Designing a minibinder for a plasmid stabilization system protein

A phenylalanine sits in the middle of a helical site on the target, a plasmid stabilization system protein from Pseudomonadota, with nonpolar neighbors and a rim of charged residues. The binder is a 78-residue minibinder that meets this site with two helices. All structures and outcomes here are computed predictions, not laboratory measurements.

Target sequence: MRLLWRPSAEEDRRAIFLYIATDNIAAAEALDDRIASCARQLLDFPGSGREGRISNTRELVIPGTRYLIVYSASQETTEIIRVLHTAQKWPPDEDSPEN

Starting binder: MNFSSEELKSMFKALAIVLTILLEIRDALREMLREAKERGGSEERIERIREKYRKTKEIYRELAAIADELLKELRRRQ

Co-folded model of the target and the binder:
């Protein structure tokens, strides 16, 4: 079982860190650790998230935060697709096509 | 000569970007270490990965301390 980060998810992590770091570097690091830890837990428990809004994805709310992980899981890999603040874009997305 | 607030903000942003890169490297090394232990990698390989992991965290701490000092100075000027 392998954990893969899509470039979009890596960009999301960087953006989240930079946004919070202007207020508190330790808080930015702590949140980033939570994101990474939750993503790693999906290797052992890929069904932890709920069915995602995009076909063949799942969504896991990171406990104690307003962030969620969008991911897909296969027998060999768990792929992290996005890391989103729950206030980003209206869920469901207003004009986004499915997939 | 003192740095302007704009110069301090630019330095802080550059350091914060480097910090994100160091966290990505740390995560990659953590995963490499986990895999080496699970596959019964040699103790020499495991220790090489451990040392790189330690060094990465050390560099992160040093740069984070500098970034924190910049942030404190920027707040003091407000």

Each trial alters the best design so far, and its substitutions are carried forward only where stated. Residues belong to the binder unless marked as the target's.

What do p.Arg26Ala, p.Ala64Phe and p.Arg75Glu do together? Arg26, in the first helix, forms a salt bridge with target Asp33. In the second, Ala64 grazes target Ile25, and Arg75 holds target Asp23 by a salt bridge and a backbone hydrogen bond.

Result: The variant ranks far worse and cannot be placed reliably on the target. Losing both bridges and putting an acid near target Asp23 could explain this, though the substitutions cannot be judged separately.

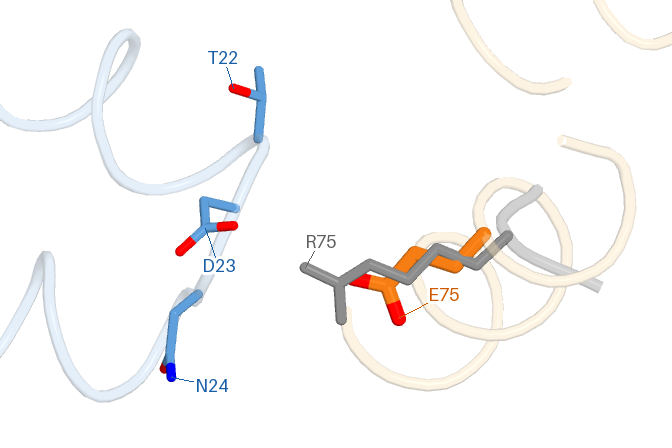
p.Arg75Glu overlaid on the earlier pose, with the old side chain gray, the new one orange, and target Thr22, Asp23 and Asn24 blue. Dashes in these pictures mark polar contacts in a single prediction; the description keeps to bonds found in a majority of the models.

How does p.Asp27Leu fare? Asp27, in the first helix, pairs with target Arg13 but lies near the like charge of target Asp32.

Result: Predicted affinity is about the same. Leucine reaches target Trp5 and Ala36, while Glu24 comes near target Glu10. New nonpolar contact may just offset the lost salt bridge.

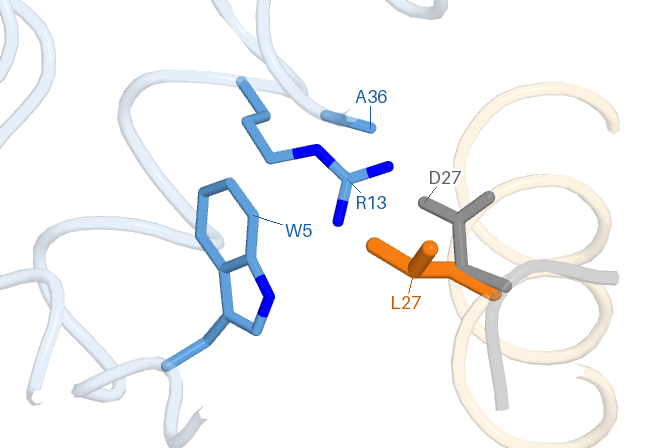
p.Asp27Leu with target Trp5, Arg13 and Ala36.

What follows from p.Ile17Tyr? This first-helix isoleucine rests against target Leu18.

Result: The design ranks better, and Tyr17 is carried forward. The tyrosine lies against target Arg14 instead, and its ring plausibly suits arginine's long chain and flat charged end.

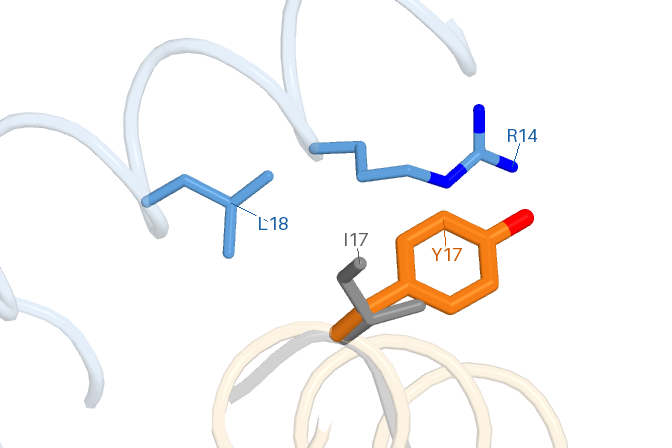
p.Ile17Tyr with target Arg14 and Leu18.

What does p.Arg26Gln do? It replaces the arginine paired with target Asp33.

Result: The ranking hardly moves. Glutamine finds no lasting partner, while Arg30 meets target Arg40. The bridge to target Asp33 seems dispensable, or the new contact compensates.

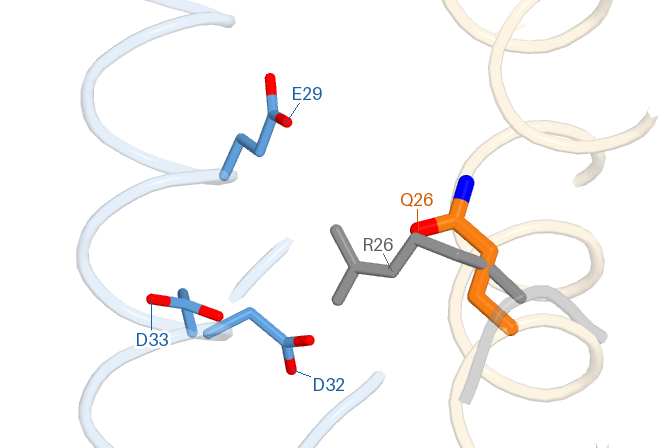
p.Arg26Gln with target Glu29, Asp32 and Asp33.

What about p.Tyr17Ile, p.Asp27Glu and p.Asp68Thr? Tyr17 touches target Arg14, Asp27 pairs with target Arg13, and Asp68, in the second helix, brushes target Ile25.

Result: Predicted affinity is lower. Glu27 and Thr68 keep their predecessors' partners, and Arg26 adds a bridge to target Glu29. Ile17 returns to target Leu18, which Thr20 leaves. Undoing the tyrosine probably contributes, given its earlier benefit.

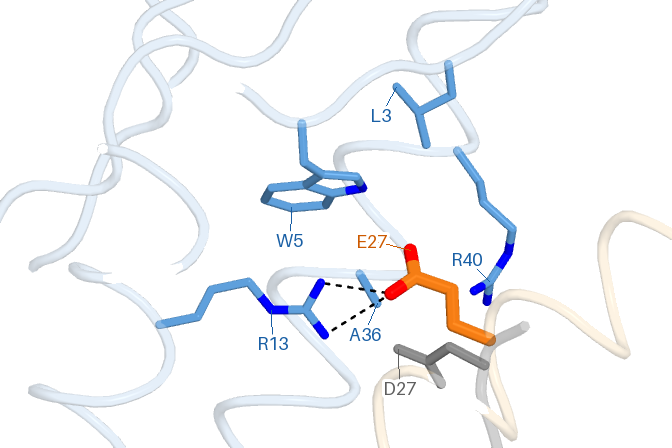
p.Asp27Glu with target Trp5, Arg13, Ala36 and Arg40.

How does p.Leu23Ile compare? Leu23, in the first helix, sits against target Phe17 and Asp32.

Result: It ranks about level. Isoleucine keeps both contacts, and Thr20 gains a hydrogen bond to target Arg14. Either nonpolar shape appears to fit beside the target's ring.

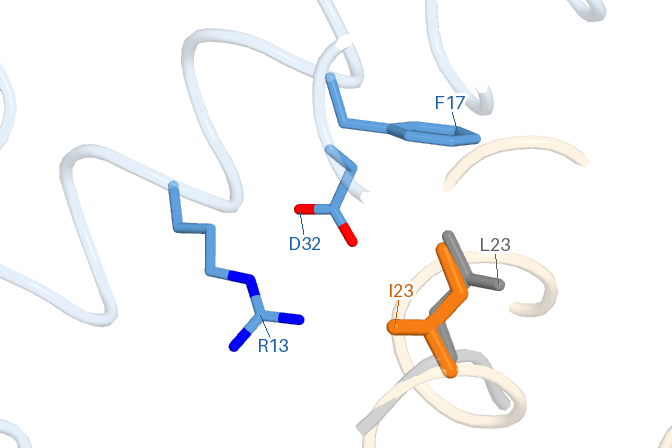
p.Leu23Ile with target Arg13, Phe17 and Asp32.

What happens with p.Tyr17Pro, p.Leu63Trp and p.Asp68Thr? Tyr17 leans on target Arg14, Leu63 in the second helix has no regular target partner, and Asp68 skims target Ile25.

Result: This is a far poorer predicted binder. Pro17 touches target Leu18, Trp63 finds no partner, and Thr68 stays marginal. Proline lacks the backbone hydrogen that a helix uses for bonding, making it a likely but unproven cause.

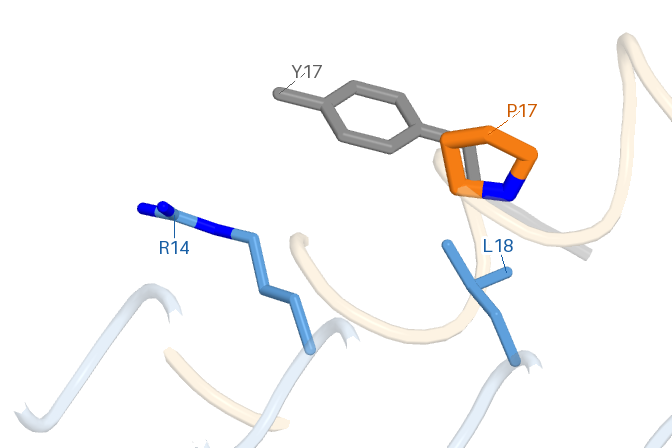
p.Tyr17Pro with target Arg14 and Leu18.

Where do p.Arg26Tyr, p.Leu71Ala and p.Arg75Tyr lead? Arg26 pairs with target Asp33, and Leu71, in the second helix, touches target Thr22. Arg75 bridges to target Asp23 and hydrogen-bonds to the backbone of target Thr22 and Asp23.

Result: Predicted affinity is far lower, and no dependable binding arrangement emerges. Since glutamine could replace Arg26, suspicion falls on the second helix's lost contacts, though Tyr26 may also matter.

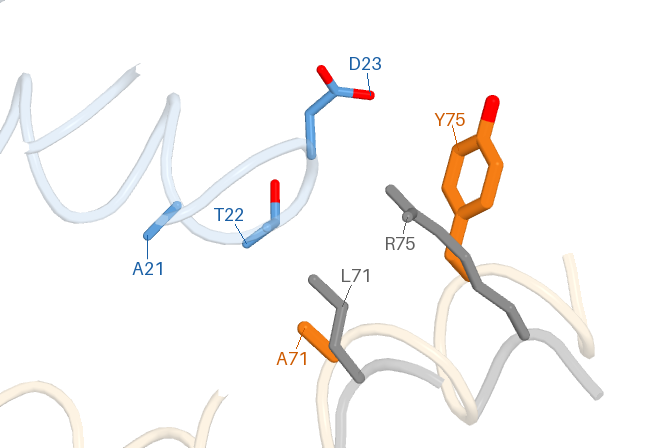
p.Arg75Tyr and p.Leu71Ala overlaid on the earlier pose, with target Ala21, Thr22 and Asp23.

What comes of p.Ala16Met, p.Arg34Asp and p.Leu71Asn? In the first helix, Ala16 only grazes target Phe17 and Leu18, and Arg34 has no lasting target contact. Leu71 rests on target Thr22.

Result: The combination is expected to hurt. Met16 takes over target Ala21 from Phe12, Asp34 brushes target Arg40, and Asn71 hydrogen-bonds to the backbone of target Thr22. That bond may not repay the lost nonpolar contact, but no substitution is isolated.

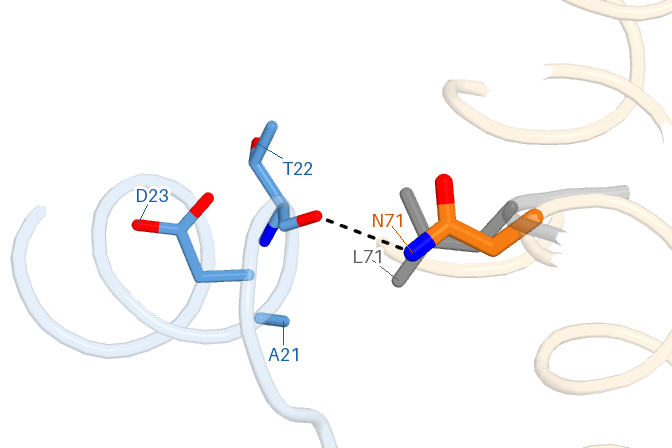
p.Leu71Asn with target Ala21, Thr22 and Asp23.

How do p.Glu31Pro, p.Asp68Ser and p.Leu71Phe fare? Glu31, in the first helix, lacks a regular target partner, Asp68 skims target Ile25, and Leu71 touches target Thr22.

Result: The design ranks far worse. Pro31 and Ser68 add no contacts. Phe71 covers target Thr22 and Asp23, Arg75 loses its bonds to that aspartate, and Thr20 leaves target Leu18. Both a proline-distorted helix and a ring crowding Arg75 are plausible causes.

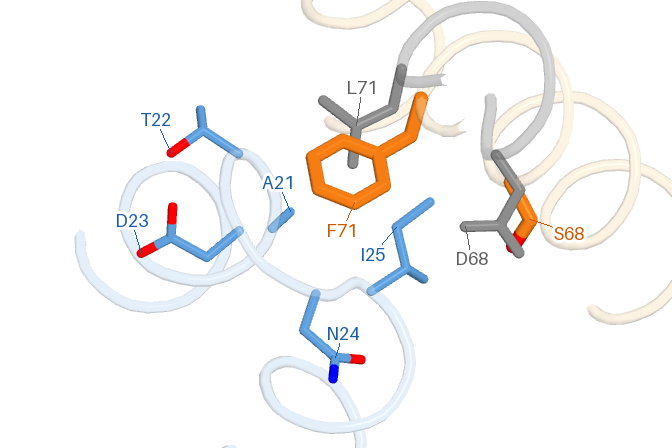
p.Leu71Phe and p.Asp68Ser with target Thr22, Asp23 and Ile25.

What is the effect of p.Tyr17Ile, p.Arg26Leu and p.Glu31Arg? Tyr17 meets target Arg14, Arg26 pairs with target Asp33, and Glu31 has no settled target contact.

Result: Together they are expected to hurt greatly. Ile17 shifts to target Leu18, and neither Leu26 nor Arg31 engages the target steadily. Giving up the tyrosine and a salt bridge at once may compound the cost.

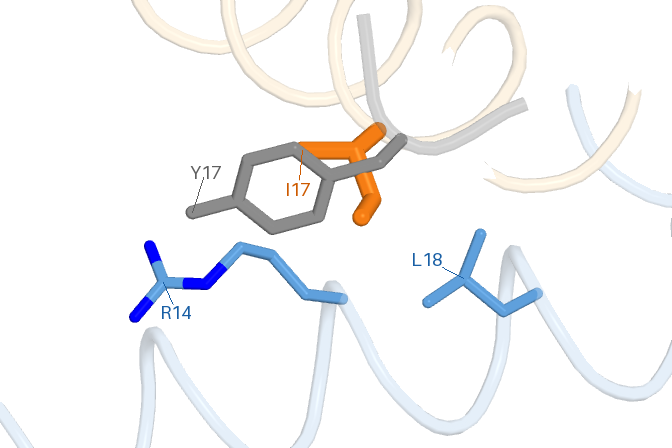
p.Tyr17Ile with target Arg14 and Leu18.

What does p.Asp68Met do alone? The aspartate only just reaches target Ile25.

Result: Predicted affinity is far lower, with no trustworthy placement of the binder. The faint original contact does not explain so large a loss.

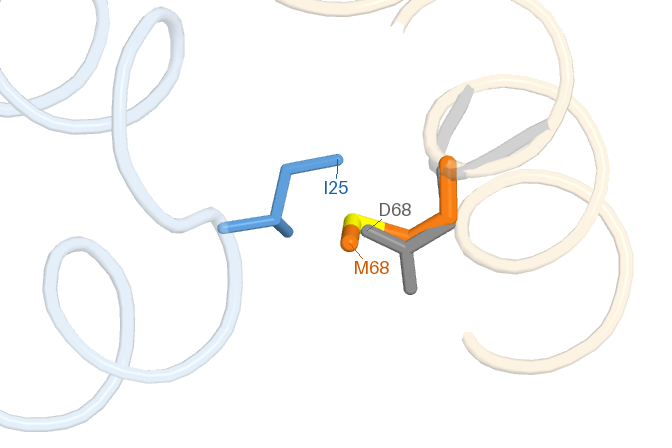
p.Asp68Met overlaid on the earlier pose, with target Ile25.

What happens with p.Ala16Leu, p.Thr20Val and p.Asp27Asn, all in the first helix? Ala16 grazes target Phe17 and Leu18, Thr20 touches both and target Arg14, and Asp27 pairs with target Arg13 while close to target Asp32.

Result: This is a better predicted binder, and all three substitutions are carried forward. Leu16 nestles against target Ala21, Thr22 and Ile25, Val20 keeps threonine's partners, and Asn27 hydrogen-bonds to target Asp32. Elsewhere, Tyr17 moves from target Arg14 to target Leu18, Arg26 bridges to target Glu29, and Arg34 meets target Arg40, while Phe12 leaves target Ala21 and Leu71 leaves target Thr22. Covering a nonpolar patch and replacing repulsion with a hydrogen bond may both help, but the credit belongs to the set.

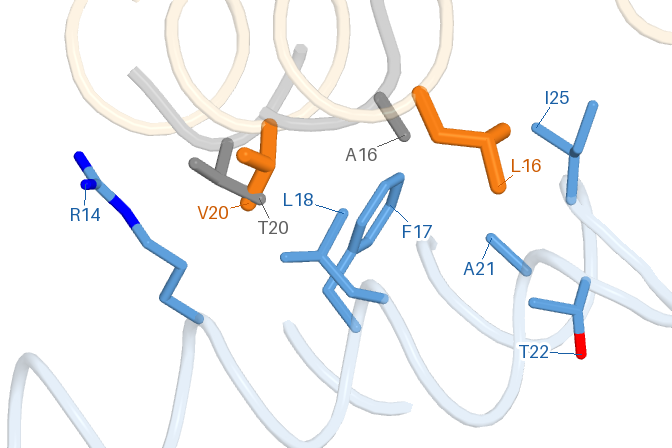
p.Thr20Val and p.Ala16Leu with target Arg14, Phe17, Leu18, Ala21, Thr22 and Ile25.

How does p.Asp68Glu compare? Asp68 still brushes target Ile25.

Result: The ranking is essentially unchanged. Glutamate makes fuller contact with target Ile25, while Leu71 loses a contact with target Asp23, so the effects may cancel.

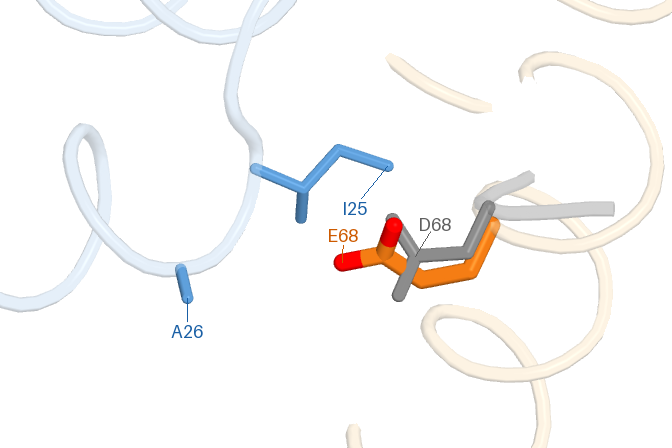
p.Asp68Glu with target Ile25 and Ala26.

What follows from p.Leu16Pro? Leu16 covers target Ala21, Thr22 and Ile25.

Result: The variant ranks worse. Proline merely skims target Phe17, Leu18 and Ala21. It probably leaves the patch uncovered and strains the helix as well.

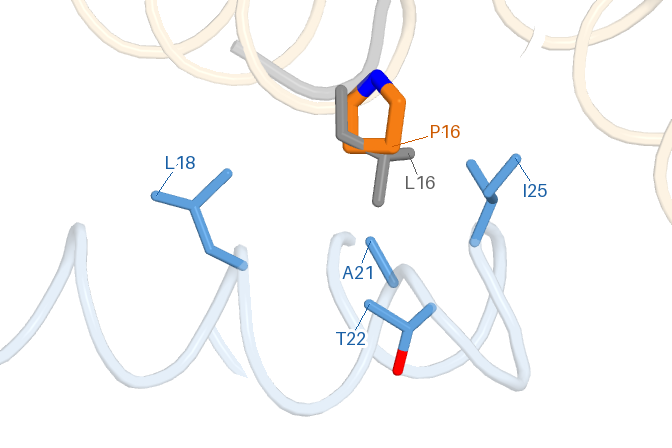
p.Leu16Pro with target Leu18, Ala21, Thr22 and Ile25.

What about p.Phe12Leu, p.Leu16Tyr and p.Ala67Trp? Phe12, in the first helix, touches target Thr22, Leu16 covers target Ala21, Thr22 and Ile25, and Ala67, in the second, grazes that isoleucine.

Result: The design is a far poorer predicted binder, and its position on the target is uncertain. Two large rings near target Ile25 may overcrowd the interface, although neither is tested alone.

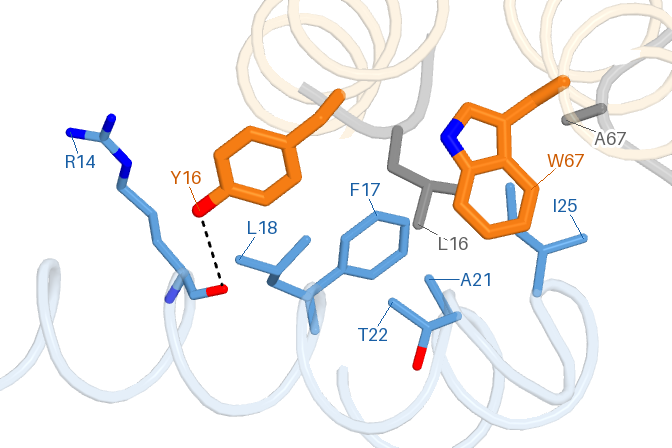
p.Leu16Tyr and p.Ala67Trp overlaid on the earlier pose, with target Phe17, Ala21, Thr22 and Ile25.

Where does p.Asp68Asn lead? It removes the charge from a residue in faint contact with target Ile25.

Result: Predicted affinity stays about level, and the contact remains faint. The charge seems unnecessary here. Polarity may matter, given methionine's outcome, though that trial uses an earlier design.

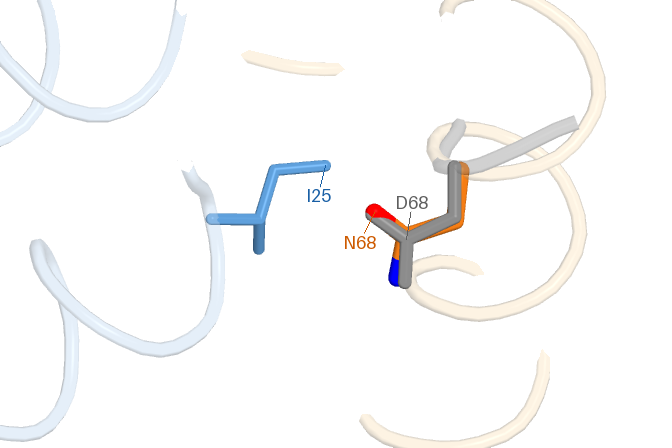
p.Asp68Asn with target Ile25.

What does p.Arg34Gln do? Arg34 lies against target Arg40, which is also positive.

Result: It is expected neither to help nor to hurt. Glutamine makes no lasting target contact, so relief from repulsion may balance the lost packing.

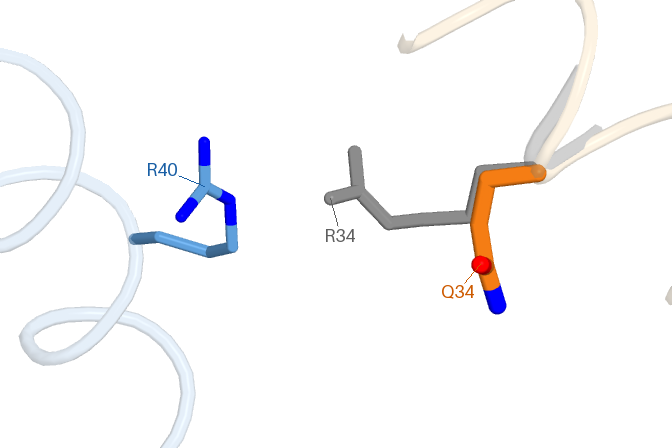
p.Arg34Gln with target Arg40.

How does p.Val20Glu fare? Val20 sits among target Arg14, Phe17 and Leu18.

Result: The two designs rank about equally. Glutamate keeps those contacts, and Glu24 settles against target Arg14. Perhaps the carbon stem of Glu20 supplies the packing while that arginine accommodates its charge.

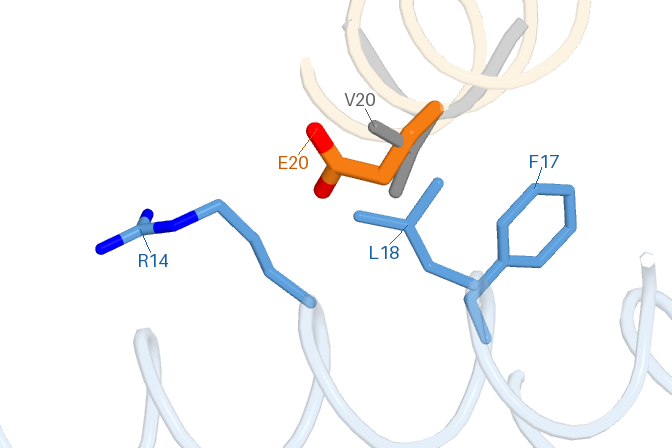
p.Val20Glu with target Arg14, Phe17 and Leu18.

The overall best design carries p.Ala16Leu, p.Ile17Tyr, p.Thr20Val and p.Asp27Asn. It ranks far better than the start, and its interface is predicted with confidence.

Final binder: MNFSSEELKSMFKALLYVLVILLEIRNALREMLREAKERGGSEERIERIREKYRKTKEIYRELAAIADELLKELRRRQ

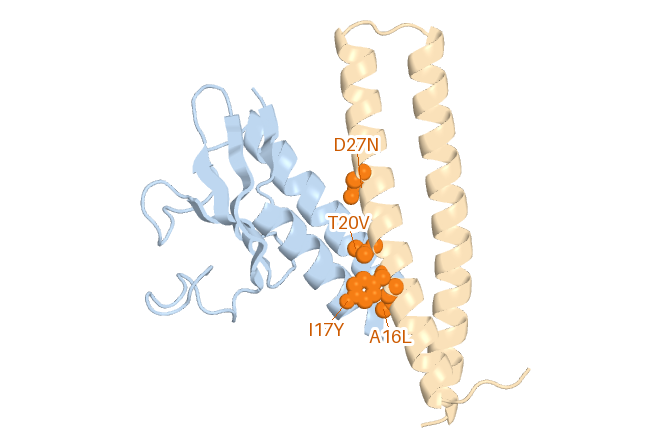
The final complex, with the target pale blue, the binder pale orange, and side chains that differ from the start as orange spheres.

The predictions favor a first helix that covers the target's nonpolar center. That means leucine at position 16 against target Ala21, Thr22 and Ile25, with Leu19, Val20 and Leu23 around target Phe17. Tyrosine at 17, near target Arg14 and Leu18, is the only substitution shown to improve the ranking alone. Position 23 also accepts isoleucine, and position 20 glutamate.

Around the rim, the favored design pairs Glu24 with target Arg14, Arg26 with target Glu29 and Asp33, Asn27 with target Asp32, and Glu31 with target Arg40, though single substitutions at 26, 27 and 34 make little difference. On the second helix, the predictions favor keeping Leu71 and Arg75 beside target Asp23, on evidence from combined substitutions only, and aspartate, glutamate or asparagine at 68. They argue against proline in the first helix, methionine at 68 and, less certainly, added bulky rings near target Thr22 and Ile25.